User: The target is an Hpt domain-containing protein from Nitrosomonadales: MIDANTEGLRENGRQTSATAPVDVNVLKKLVGDDEAMIRELLHEFRLSSSGIAAELRAACAAGQATAAGALAHKLKSPARSVGALALGELCEKMEKAGKAGDTATLTMLLAGFELELAGVERFLEGRLS
The starting antibody Fv, numbered sequentially along each chain, is: VH: QVQLVQSGAEVKKPGASVKVSCKASGYTFTGYSLSWVRQAPGQGLEWMGVIFTSGSAFYAQKLQGRVTMTTDTSTSTAYMELRSLRSDDTAVYYCAREDTWALDVWGQGTTVTVSS VL: DIQMTQSPSSLSASVGDRVTITCRASEDIYKLLSWYQQKPGKAPKLLIYAADILHTGVPSRFSGSGSGTDFTLTISSLQPEDFATYYCQQNLRRLTFGQGTKLEIK

Computed backbone of the complex, before any changes:
């Protein structure tokens, strides 16, 4: 009975409206304060995440649970690597639901995924402009 | 000309439901999400939720369980249905197109009055 | 949710005045803030997005500034058509609006 609005309450720090959609400190730990490298890595993520998300939406619309799970898996590590940690958590949940063939859970998770991805896209547009 | 045109005013009794339509023209309907925003008399703006191009909708927590947002892409029309109406649901209801940054195009508003 | 607080709640000013309205977010929203103008009986109209970018067709007397938690809308020389209510809105997550600032003729 957990809706997308209450996911942040599960672990107290995830009343995480305090958490940026992308925590750039994750990349700073990898490459330091190299702004050019950070921007390049974020740009690559924006392009790849857009493509994977389009396929994920299509798989969910077609009821293809296994394909949706595989696409969520494909996005999970890139999301975590650039610091899109909440998006990565949603990807993990969708991967598990897809492996289980659970299309109802995938449908429910997709709404929260869309909201989180929209925030990530807004953040990246502003950070990279 | 990008435009959102909403259905007409409604008067309802407590416990009823209302369904407001929002017809889009002048742009590729499936390329943009739509938000619904309401405004009670003399009050500020309250975001109700968003329907994404995928057909998935995300609702404000306050309205969870009472609201349904849908689209019909063949007619470029969005719908918002609010059930179990109460007097404090009396408001003007707006649909608004969401671009990357903001709600850039708004419908004219639909007044819904809930009274005994 | 992210709370948005506007100051002042209402303001009286004369045509030609420079007007400043502020908006404070309860947490860092970076530059993900928009400003809207609403006249009585009308839908809101987008003025500024990304904190400081003027929406197409909005007069250059409007400007926005700020990042993080503190944001400002400025009208450099108030015109008769600018008397309205102004709202800020964060769009980081689960969009929320400020309570509004009513700008009235003095």
């Amino acid at each position: 009975m957990i809706d997308a609005n209450t996911e942040g309450l599960r672990e107290n720090g995830r009343q995480t409206s305090a958490t940026a959609p992308v925590d750039v400190n994750v990349l700073k730990k990898l490459v330091g304060d190299d702004e050019a490298m950070i921007r390049e890595l974020l740009h690559e993520f924006r392009l790849s995440s857009s493509g994977i998300a389009a396929e994920l939406r299509a798989a969910c619309a077609a009821g293809q649970a296994t394909a949706a799970g595989a696409l969520a898996h494909k996005l999970k590590s890139p999301a975590r690597s650039v610091g899109a940690l909440a998006l990565g958590e949603l990807c993990e949940k969708m991967e598990k639901a897809g492996k289980a063939g659970d299309t109802a859970t995938l449908t429910m998770l997709l709404a929260g995924f869309e909201l989180e991805l929209a925030g990530v896209e807004r953040f990246l547009e502003g950070r990279l402009s | 000309q990008v435009q959102l045109v909403q259905s007409g005013a409604e008067v309802k009794k407590p416990g009823a439901s209302v369904k407001v339509s929002c017809k889009a023209s002048g742009y590729t309907f499936t390329g943009y999400s739509l938000s619904w925003v309401r405004q009670a008399p003399g009050q500020g703006l309250e975001w109700m939720g968003v329907i994404f191009t995928s057909g998935s909708a995300f609702y404000a927590q306050k309205l969870q369980g009472r609201v349904t947002m849908t689209t019909d892409t063949s007619t470029s029309t969005a719908y918002m249905e609010l059930r179990s109406l109460r007097s404090d649901d009396t408001a003007v209801y707006y649909c608004a197109r969401e671009d990357t940054w903001a709600l850039d195009v708004w419908g004219q508003g639909t007044t819904v009055t809930v009274s005994s | 949710d992210i709370q948005m607080t506007q100051s002042p709640s209402s303001l009286s000013a004369s045509v030609g005045d420079r007007v400043t309205i502020t908006c404070r977010a309860s947490e860092d929203i970076y530059k993900l803030l928009s400003w809207y103008q609403q006249k009585p009986g009308k839908a809101p109209k987008l003025l500024i997005y990304a904190a400081d970018i003027l929406h197409t067709g909005v007069p250059s007397r409007f400007s926005g500034s700020g990042s993080g938690t503190d944001f400002t809308l400025t009208i450099s020389s108030l015109q008769p058509e600018d008397f309205a209510t102004y709202y800020c809105q964060q769009n980081l997550r689960r969009l929320t609006f400020g309570q509004g600032t009513k700008l009235e003729i003095k």

Expert: All structures and outcomes here come from computation, not experiment.

User: What is the expected effect of heavy-chain T53R on binding?

Expert: It is expected to diminish binding greatly. T53, in CDR-H2, has no stable contact with the target, and the mutant cannot be placed reliably. Neighbouring heavy-chain S54 rests against target R57, so charge repulsion is a possible cause. The starting antibody remains the working design.

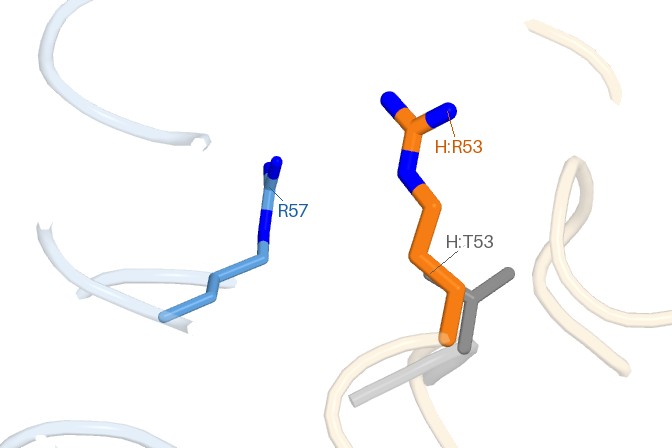
Heavy-chain T53R with target R57, showing the old side chain in gray, the new one in orange and the target in blue. Only one of the repeated predictions is pictured each time, with dashes for its possible hydrogen bonds; the description keeps to bonds found in a majority of the models.

User: Does the antibody bind better with heavy-chain S56D and light-chain Y30F?

Expert: No, it is predicted to bind far worse, and neither is kept. S56 in CDR-H2 touches target A111, while Y30 in CDR-L1 lies against target A20 and F123. Aspartate brings a charge to a nonpolar contact, and phenylalanine removes the ring's hydroxyl. Either could matter, but there is no dependable model of this complex.

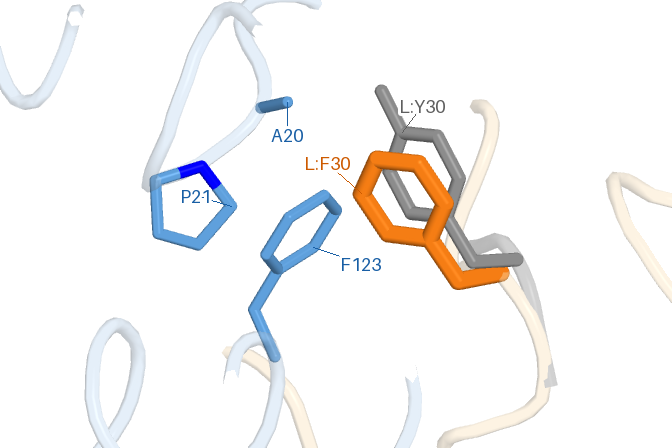
Light-chain Y30F overlaid on the earlier pose, with target A20, P21 and F123.

User: Any binding penalty from heavy-chain Y59D with light-chain R93L?

Expert: Yes, a large predicted penalty, so both are dropped. Y59 in CDR-H2 makes no lasting contact. R93 in CDR-L3, however, hydrogen-bonds to the backbone of target T19, leans on target P21 and forms a salt bridge with target E116. Leucine can supply neither polar interaction, which makes it the likelier cause, although the mutations are not separated and the new pose is uncertain.

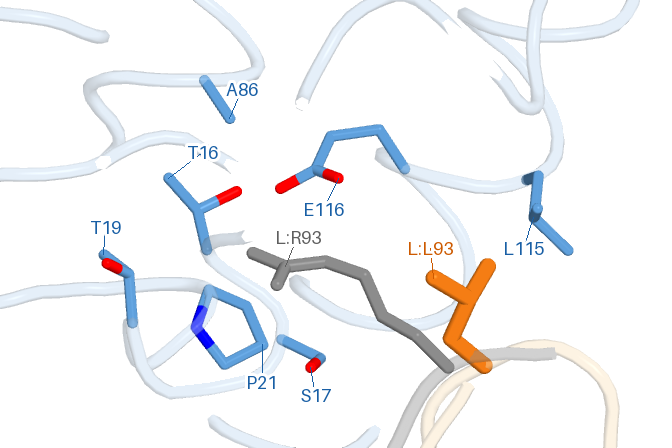
Light-chain R93L overlaid on the earlier pose, with target residues including T19, P21 and E116.

User: What should heavy-chain F58W do to binding?

Expert: It is expected to weaken binding sharply, so F58 stays. This CDR-H2 ring covers target A111, G112 and L115, a nonpolar patch of helix. Tryptophan may be too bulky for that fit, though the mutant yields no trustworthy pose to check.

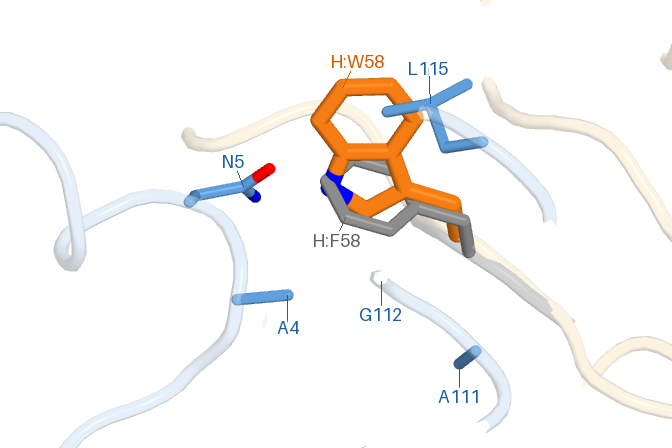
Heavy-chain F58W overlaid on the earlier pose, with target residues including A111, G112 and L115.

User: Is binding better with heavy-chain V50L and light-chain E27P?

Expert: No, it is predicted to be worse, and both are set aside. V50 in CDR-H2 does not consistently reach the target. E27 in CDR-L1 touches and hydrogen-bonds to target S17, and also bonds to the backbone of target A18. Proline lacks a polar side chain and restricts the loop, which may cost those bonds. The mutant's placement is unclear, and V50L could also contribute.

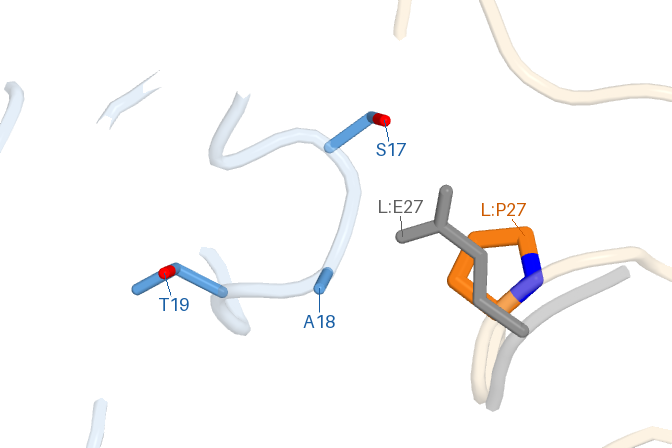
Light-chain E27P overlaid on the earlier pose, with target S17, A18 and T19.

User: Does light-chain N91F carry a binding penalty?

Expert: Yes, a large computed one, leaving the working design unchanged. N91 in CDR-L3 sits against target R122 and hydrogen-bonds to it through its own backbone. The larger ring may be hard to accommodate in these surroundings, but no reliable pose emerges to show why.

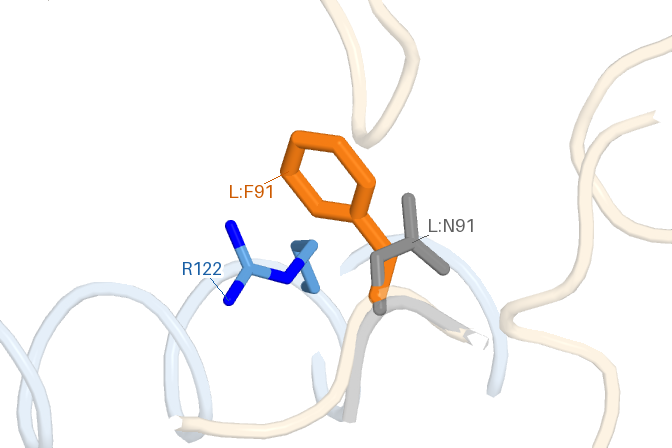
Light-chain N91F overlaid on the earlier pose, with target R122.

User: What is the expected effect of light-chain L95I?

Expert: It is expected to enhance binding, and it enters the working design. L95 in CDR-L3 only grazes target R122, and isoleucine has no persistent target contact. Nearby, light-chain R93 gains packing against target E116, so the differently branched side chain may help indirectly by adjusting the loop.

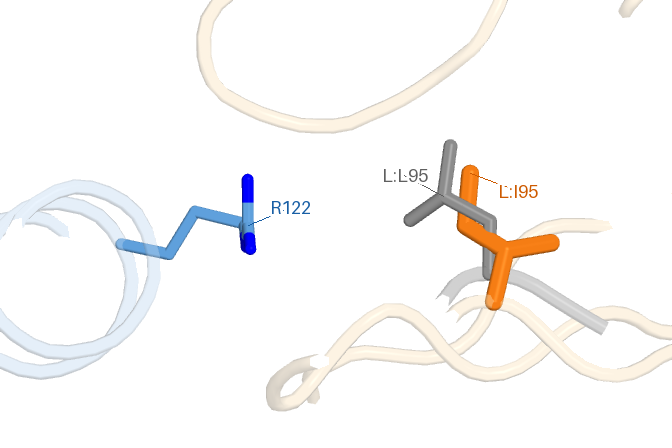
Light-chain L95I with target R122.

User: Does this design bind better with heavy-chain S56N and light-chain Y30S?

Expert: No, predicted binding is far worse, and neither is carried forward. The antibody adopts a different pose. Heavy-chain position 56 trades target A111 for a hydrogen bond to target E40, while light-chain position 30 leaves target A20 and F123 and merely brushes target L30 and S81. Losing the aromatic ring may undermine the original arrangement, but its effect is not isolated here.

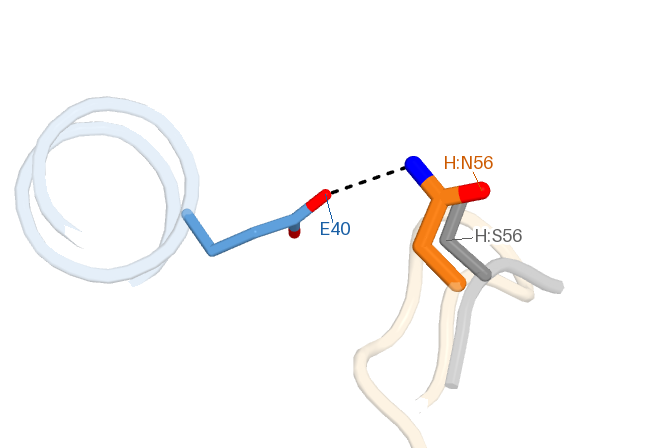
Heavy-chain S56N with target E40, the old binder overlaid on the new pose.

User: Any penalty from heavy-chain T53R now that light-chain I95 is present?

Expert: Yes, again a large predicted penalty, so T53 stays. Where threonine makes no regular contact, arginine presses against target R57, bringing like charges together. Heavy-chain T100 also loses its contact with target E125. This supports repulsion as the explanation for both T53R designs.

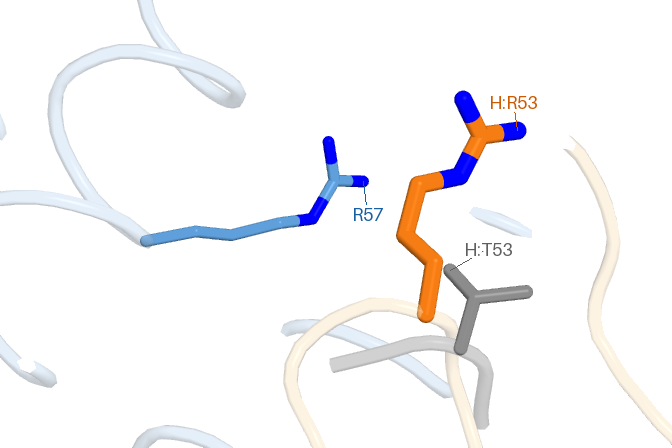
Heavy-chain T53R with target R57.

User: How are heavy-chain F29L and W101R expected to affect binding?

Expert: They are expected to enhance it, and both join the working design. Position 29 in CDR-H1 has no stable target contact with either side chain. In CDR-H3, W101 lies against target E125 and G126, whereas arginine keeps the E125 contact and adds a salt bridge to it. The pose shifts: light-chain R93 gains a backbone hydrogen bond to target R122, and heavy-chain T100 loses its packing against target R122 and E125. The new charge pair plausibly drives the gain, but neither mutation is tested alone.

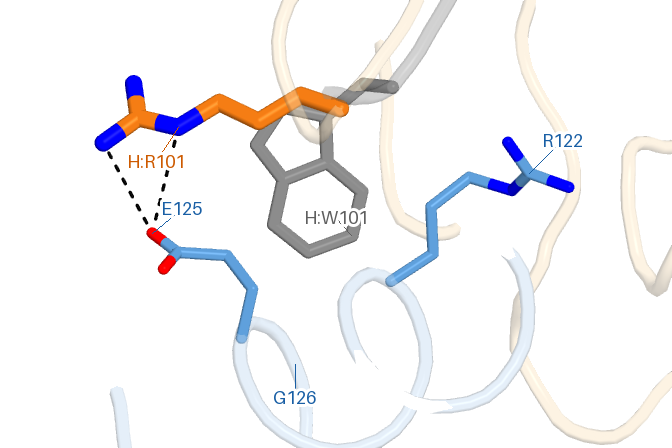
Heavy-chain W101R with target R122, E125 and G126.

User: Does the antibody bind better with light-chain R93H?

Expert: No, it is modelled as binding far worse, so R93 is retained. In the working design, this arginine hydrogen-bonds with target T19 and R122, contacts target L115 and E116, and pairs with the charge of E116. Histidine keeps only the L115 contact, in a shifted pose. Being shorter and mostly neutral, it probably cannot span the target's loop and helix, a limitation leucine would share.

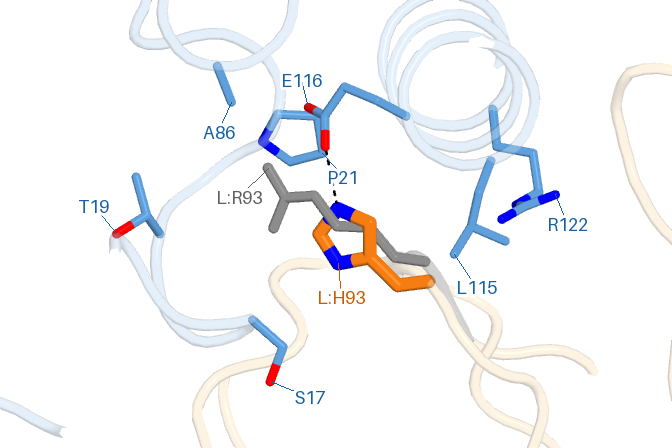
Light-chain R93H with target residues including T19, L115, E116 and R122.

User: Is there a binding penalty from light-chain Y30N?

Expert: Yes, a severe one is predicted, and Y30 stays. Tyrosine rests against target A20 and F123 and, in the working design, hydrogen-bonds to the A20 backbone. Asparagine probably lacks the reach and nonpolar surface to do the same, though the mutant's pose is unresolved.

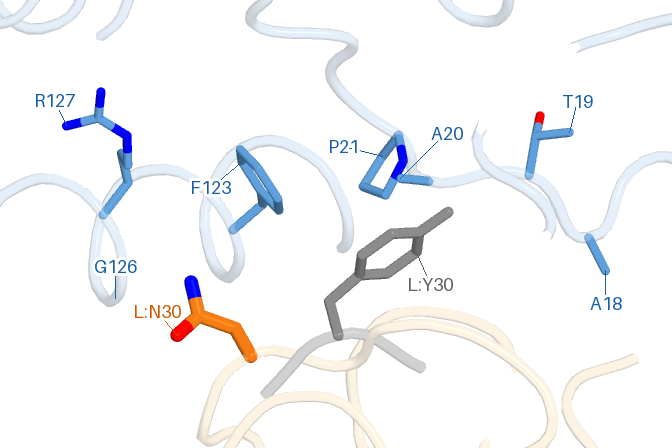
Light-chain Y30N with target residues including A20, P21 and F123.

User: What effect is expected from heavy-chain E98Q with T100N?

Expert: Binding is expected to fall steeply, so both are discarded. In CDR-H3, E98 forms a salt bridge with target R122, while T100 only skims target E121, R122 and E125. The mutant sits differently, with Q98 hydrogen-bonded to target E44 and N100 against target K74. Neutralizing E98 may remove an anchor, although T100N could share the responsibility.

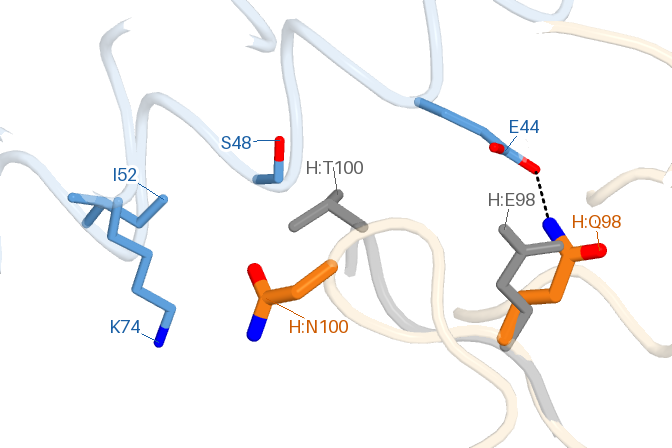
Heavy-chain E98Q and T100N with target E44, S48, I52 and K74, the old binder overlaid on the new pose.

User: Does the current working design bind better with light-chain N91F?

Expert: Yes, it is predicted to bind better, and the mutation is kept. Like asparagine, phenylalanine lies against target R122 and bonds to it through its backbone, while light-chain R93 regains contact with target P21. The same mutation fares far worse in the starting antibody, so the mutations adopted since may let the ring fit. The contacts alone do not explain the reversal.

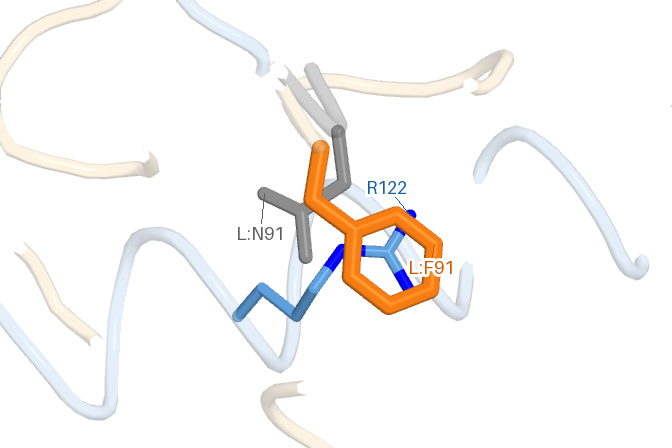
Light-chain N91F with target R122.

User: Which design is best overall?

Expert: The one with heavy-chain F29L and W101R plus light-chain N91F and L95I, predicted to bind far better than the start: VH: QVQLVQSGAEVKKPGASVKVSCKASGYTLTGYSLSWVRQAPGQGLEWMGVIFTSGSAFYAQKLQGRVTMTTDTSTSTAYMELRSLRSDDTAVYYCAREDTRALDVWGQGTTVTVSS VL: DIQMTQSPSSLSASVGDRVTITCRASEDIYKLLSWYQQKPGKAPKLLIYAADILHTGVPSRFSGSGSGTDFTLTISSLQPEDFATYYCQQFLRRITFGQGTKLEIK

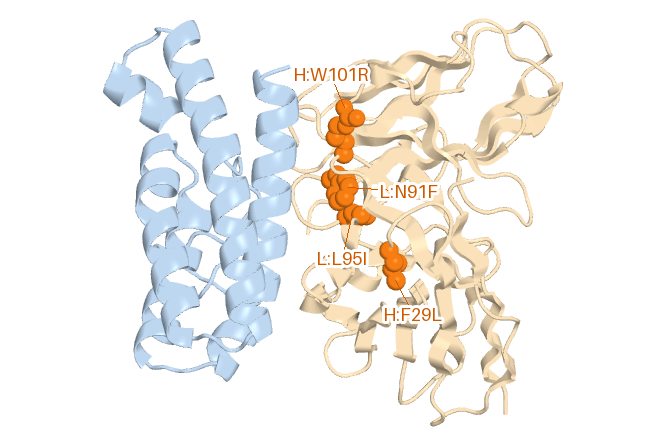
The final complex, with the target pale blue, the binder pale orange and side chains that differ from the start as orange spheres.

User: What does this target want from a binder?

Expert: The predictions favor complementary charges along its helix: light-chain R93 for target E116, heavy-chain E98 for target R122 and heavy-chain R101 for target E125. Aromatic rings supply packing, with heavy-chain F52 against target E114 and L115, heavy-chain F58 over target A111, G112 and L115, and light-chain Y30 on target A20 and F123. Small heavy-chain S54 hydrogen-bonds to target E114, and heavy-chain S56 fits against target L110 and A111. Along the target loop, light-chain E27 and R93 bond to the backbone and light-chain L92 meets target P21.

The predictions disfavor arginine at heavy-chain 53 beside target R57, a larger ring at heavy-chain 58, and replacing light-chain R93 or Y30. Less certainly, they argue against removing the acids at heavy-chain 98 and light-chain 27. Phenylalanine at light-chain 91 is favored only with the other retained mutations present, so a rejected mutation can merit another look once its surroundings change.